A glutamate on a surface loop was the most distinctive residue of this site, because the starting nanobody met it through both its charge and its backbone. The target was a methyltransferase domain-containing protein from Micrococcales. Every structure and every effect on binding described here was computed rather than measured.

Target sequence: MARPPDVPARVAWAVDLLDPRPDDVVLEVGGGPGVSASLVCARLTTGRLVEVERSPVAVARTRARAADHVDAGRLVLVEGALASARLEPSSVDRALALDVGAFWAADPAAELDVLARALRPGAPLLVLYGAGSPTGPGRVVPVVRAALGRHGFVDVRTVEAAEGWGVTARRAPAALSEPTGTLPA

Starting nanobody: QVQLQESGGGLVQAGGSLRVSCAASGRPISRYITAWFRQAPGKEREFLAAMGFNDNTKYGDSVRGRFTISRDYAKNSVDLQLDGLRPEDTAVYYCAAKNSLLRYSDPESYEYWGQGTQVTVSS

With each chain numbered sequentially, not by an antibody scheme, that glutamate was E88. Nearby, the target's strands presented V25, V50 and R48. The binder's CDR2 and CDR3 loops covered these residues, while CDR1 reached toward target D71 and A72. The starting nanobody served as the first working design.

The first candidate combined L101->Y and D106->G in CDR3. Binder L101 had rested against target V25 and V50 and shared a backbone hydrogen bond with E88, while binder D106 only grazed target R86. The pair appeared to leave predicted affinity far lower, and no reliable pose emerged. Tyrosine may have been too bulky for the valine patch, although the two substitutions could not be judged separately.

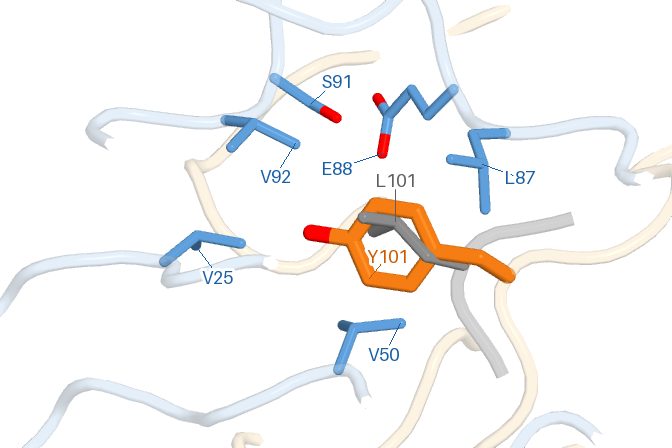
L101->Y, with the old side chain in gray, the new one in orange, and target residues including V25, V50 and E88 in blue. Each close-up shows one of several predicted models, with close polar atoms joined by dashes; a bond that most other predictions lack is treated as absent in the text.

In CDR2, F53->M replaced a ring that lay against target V25 and R48. Set against the working design, this candidate was inferior in predicted binding. It could not be placed on the target with confidence. Perhaps the flexible methionine gave up the ring's packing without offering another interaction in return.

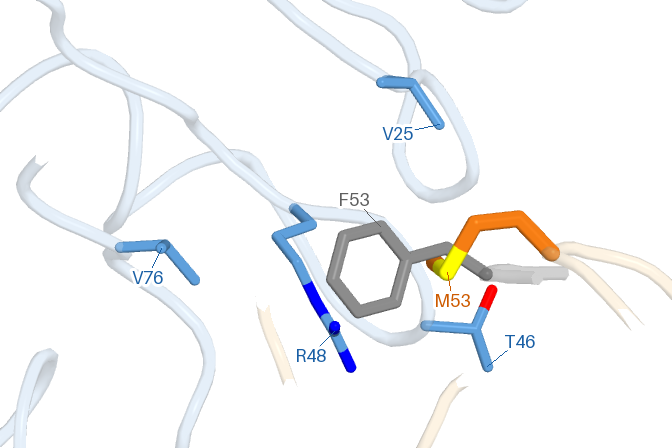
F53->M beside target V25, T46, R48 and V76.

N56->R changed a CDR2 asparagine that had only brushed target R120. Predicted affinity stood above that of the working design, and the substitution was carried forward. The arginine formed a salt bridge with target D93. Its reach to that carboxylate presumably outweighed the cost of lying near the positive R120.

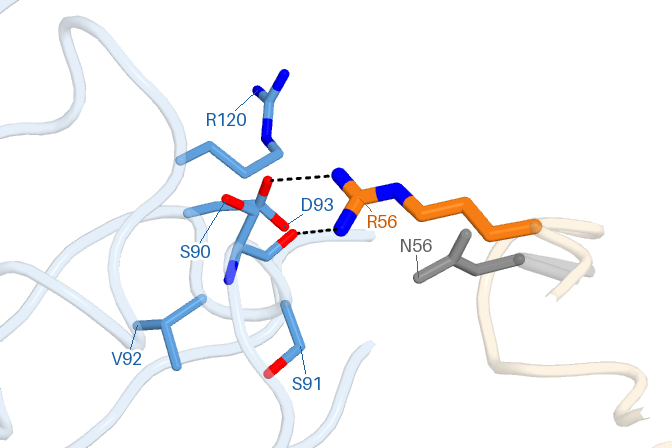
N56->R near target S91, V92, D93 and R120.

L102->V shortened a CDR3 residue in light contact with target V78, R86, L87 and E88. This seemed to leave modelled affinity about where it was, and the working design kept its leucine. The valine still skimmed R86, L87 and E88, and binder R103 gained packing against R86. Position 102 probably contributed little through either side chain.

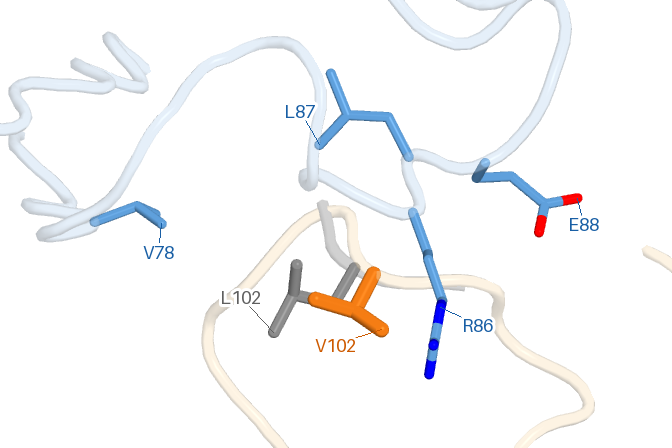
L102->V alongside target V78, R86, L87 and E88.

L101->A trimmed the leucine that, in the working design, contacted target V50 and bonded to the backbone of E88. In the comparison, the candidate's predicted binding proved far inferior, with no dependable pose. Alanine can make the same backbone hydrogen bond, so the loss suggested that the leucine's hydrophobic bulk helped seat the loop.

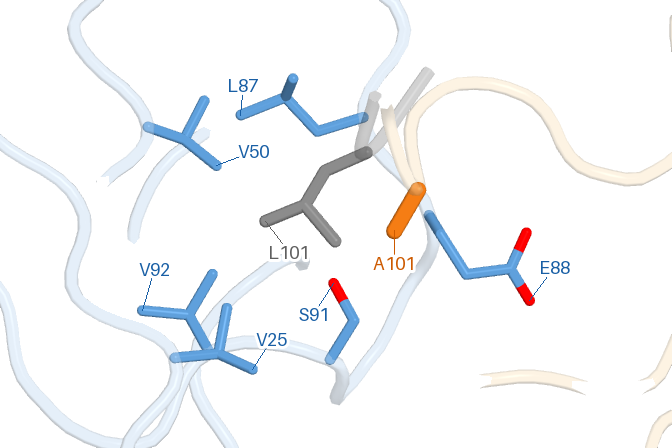
L101->A laid onto the earlier design's pose, with target V25, V50, L87 and E88.

Another candidate joined K58->T with L101->Y. Binder K58 had formed a salt bridge with target E88, whose backbone was also held by binder L101 from its place against target V50. Computed affinity fell far below that of the working design, and the pose was uncertain. Threonine could not replace the lysine's charge, but the tyrosine might have caused the loss on its own.

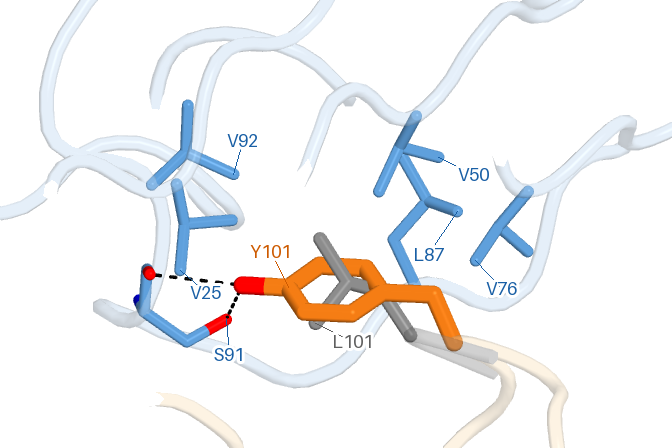
L101->Y among target V25, V50, V76, L87 and V92.

F53->E put a negative charge where the binder's ring had met target V25 and R48. The substitution appeared to leave predicted affinity much lower, and gave no trustworthy pose. An acid might have been expected to pair with R48, so charge alone was evidently insufficient. Glutamate's length may have placed its carboxylate poorly.

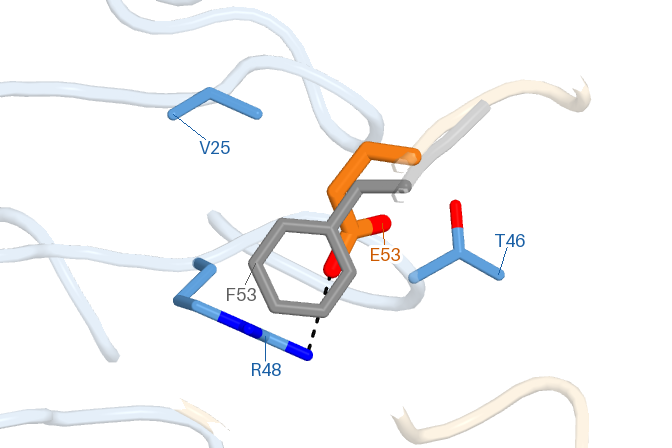
F53->E next to target V25, T46 and R48.

R56->N, a return to the starting residue, came together with L101->Y. The binder's arginine had paired with target D93, and its leucine had engaged target V50 and E88. Against the working design, modelled binding was far inferior, and no pose was convincing. The reversion undid an earlier gain, while tyrosine 101 again accompanied a large loss, which cast suspicion on it without isolating it.

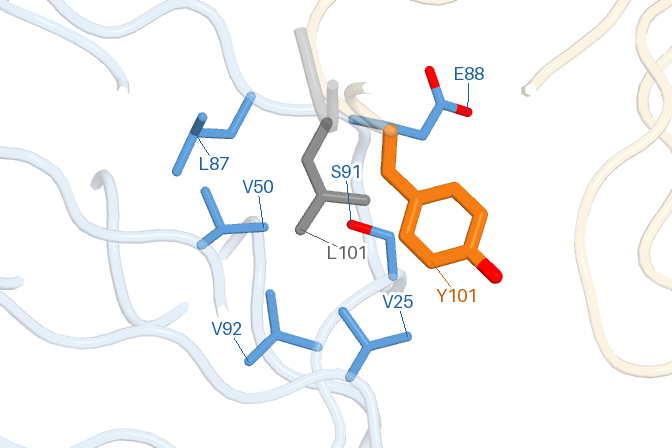
L101->Y superimposed on the earlier design's pose, near target V25, V50, E88 and V92.

R56->A cut back the side chain that bridged to target D93 beside R120. Predicted affinity stood below that of the working design. The alanine made no lasting contact with the target, supporting the inference that the salt bridge was worth more than relief from the neighboring positive charge.

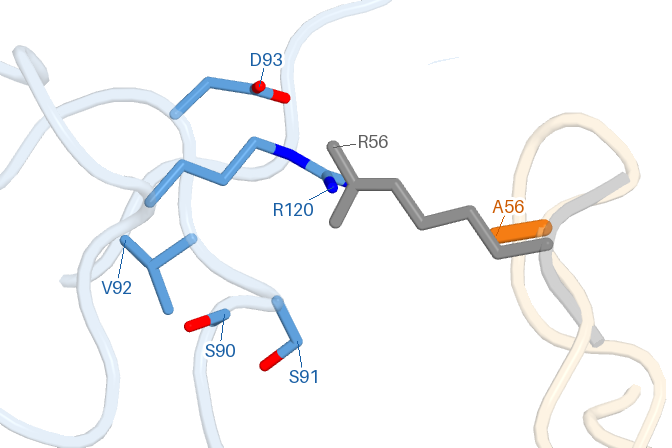
R56->A with target S91, V92, D93 and R120.

N99->G and Y104->D were made together in CDR3. Binder N99 had lightly touched target G73 and V76, while binder Y104 lay against target E88 and hydrogen-bonded to it through its own backbone. The pair seemed to leave computed affinity far lower, without a reliable pose. Aspartate could have repelled E88, and glycine could have loosened the loop, but their shares remained unknown.

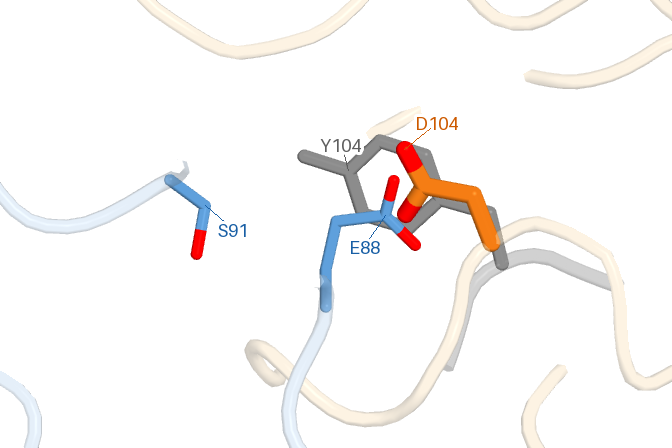
Y104->D beside target E88 and S91.

F53->D exchanged the ring on target V25 and R48 for a short acidic side chain. Set against the working design, the candidate was superior in predicted binding, and D53 was carried forward with R56. The aspartate kept contact with V25 and formed a salt bridge with R48. Binder R31 also shifted, trading a hydrogen bond to the backbone of target D71 for bonds to the backbones of T46 and G47, close to the positive R48. Since glutamate is just one methylene longer, the likely lesson was that the charge had to sit at a suitable distance to repay the loss of the ring.

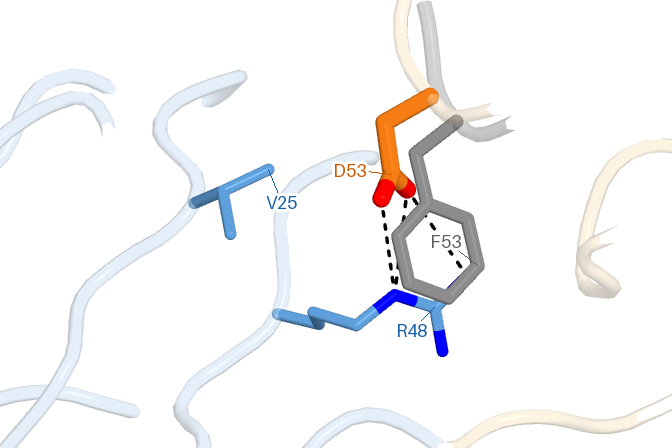
F53->D with target V25 and R48.

The next candidate carried R31->V and K58->D. Binder R31 in CDR1 had bonded to the backbones of target T46 and G47 and, through its own backbone, to R48, while binder K58 had paired with target E88. Modelled affinity dropped far below that of the working design, and no clear pose was found. Valine has no side-chain hydrogen bond donors, and aspartate would have faced a like charge at E88, so either could have been responsible.

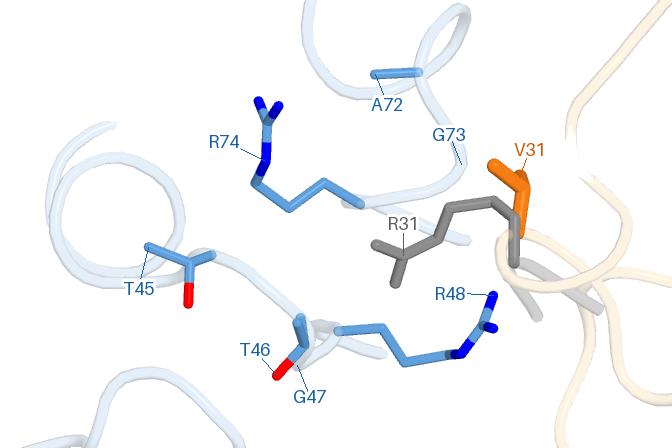
R31->V near target T46, G47, R48, G73 and R74.

Y104->R replaced the ring that rested on target E88, at a position whose backbone also bonded to that residue. It appeared to leave predicted affinity far lower. No pose was secure enough to show new contacts. Although arginine offered a complementary charge, this position seemed to depend more on aromatic packing.

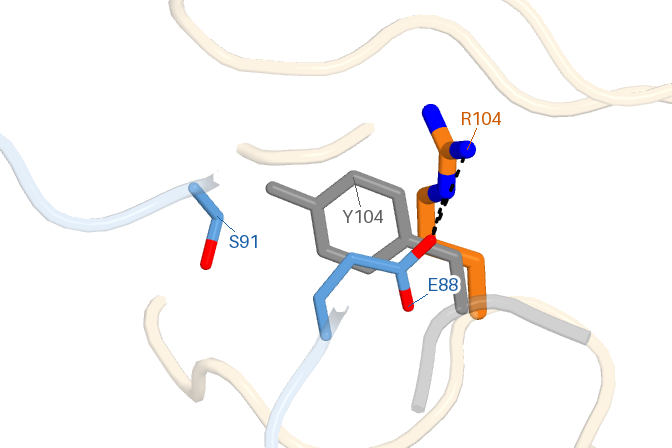
Y104->R alongside target E88 and S91.

L101->G removed the side chain lying on target V25 and V50, next to the backbone bond with E88. Compared with the working design, the candidate's computed binding was far inferior, and its placement was unresolved. As with alanine, lost hydrophobic packing was the probable cause, perhaps compounded by a more flexible backbone.

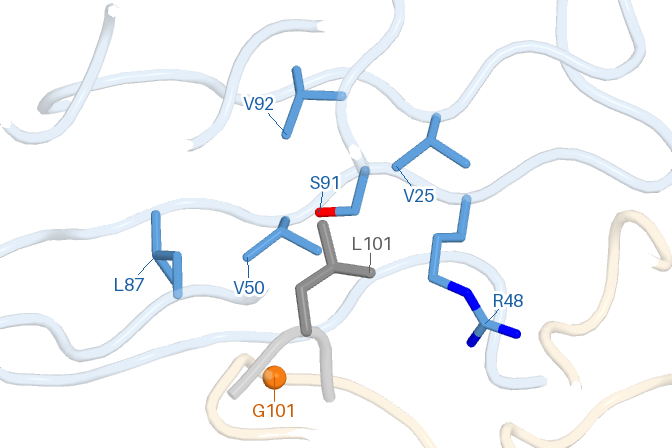
L101->G laid onto the earlier design's pose, among target V25, R48, V50 and L87.

L102->V returned in combination with Y104->F. Binder L102 had grazed target R86, L87 and E88, and binder Y104 had held E88 by packing and a backbone hydrogen bond. Predicted affinity stood above that of the working design, and both substitutions were carried forward. The new residues kept the same contacts, and binder R31 gained packing on target G73, which did not clearly explain the improvement. Valine alone had been neutral in an earlier background, hinting at a role for phenylalanine, but that substitution was never isolated.

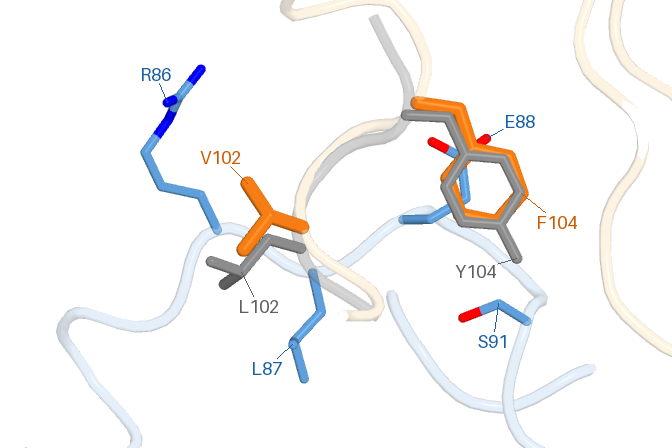
Y104->F and L102->V with target R86, L87, E88 and S91.

R56->Y put an aromatic ring in place of the arginine that paired with target D93 and now also leaned on R120. This seemed to leave modelled affinity much lower, with no dependable pose. The loss was larger than alanine had caused in an earlier working design, so the rigid ring may have fitted poorly in addition to forfeiting the salt bridge.

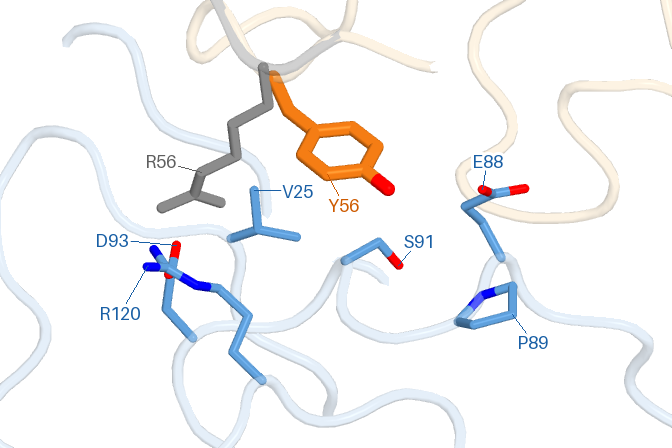
R56->Y superimposed on the earlier design's pose, near target E88, S91, D93 and R120.

N99->G was paired with L101->N. Binder N99 by then lay against target V76 and bonded through its backbone to R48, while binder L101 still engaged target V25, V50 and E88. Set against the working design, the candidate was far inferior in predicted binding and could not be placed reliably. Asparagine is close to leucine in size but polar, and probably suited the valines poorly, though the glycine may also have contributed.

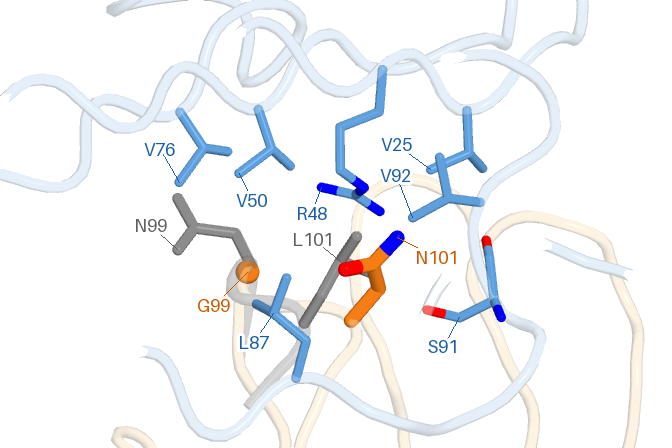
L101->N and N99->G laid onto the earlier design's pose, with target V25, R48, V50 and V76.

The best design overall carried F53->D, N56->R, L102->V and Y104->F. Its predicted binding was far better than that of the starting nanobody, and its interface was modelled with confidence.

Final nanobody: QVQLQESGGGLVQAGGSLRVSCAASGRPISRYITAWFRQAPGKEREFLAAMGDNDRTKYGDSVRGRFTISRDYAKNSVDLQLDGLRPEDTAVYYCAAKNSLVRFSDPESYEYWGQGTQVTVSS

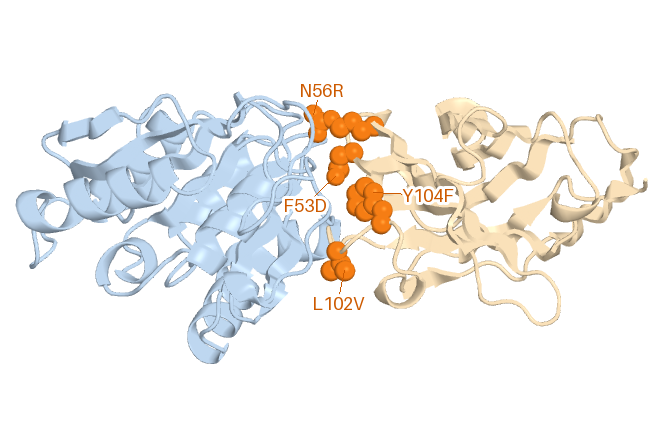
The whole final complex, with the target in pale blue, the binder in pale orange, and side chains that differ from the start as orange spheres.

Taken together, the predictions favored a hydrophobic anchor surrounded by well-placed charges. The anchor was leucine at binder position 101, lying on target V25 and V50, within a stretch of CDR3 whose backbone bonded to target R86 and E88. Position 104 favored an aromatic ring against E88, with phenylalanine in the best design, while position 102 accepted leucine or valine. Around them, the favored binder placed a short acid at 53 for target R48, arginine at 56 for target D93, and lysine at 58 for target E88. Binder R31 bonded to the backbone of target T46 and G47, and binder N99 met target R48 and V76, although positions 31, 58 and 99 were never changed alone.

The predictions disfavored small residues at 101, and every candidate with tyrosine or asparagine there also fared badly. They likewise argued against a charge in place of the ring at 104, methionine or glutamate at 53, and giving up arginine at 56. An opposite charge nearby was not enough to justify a substitution: the modelled gains appeared to need a side chain whose length and shape also suited the site.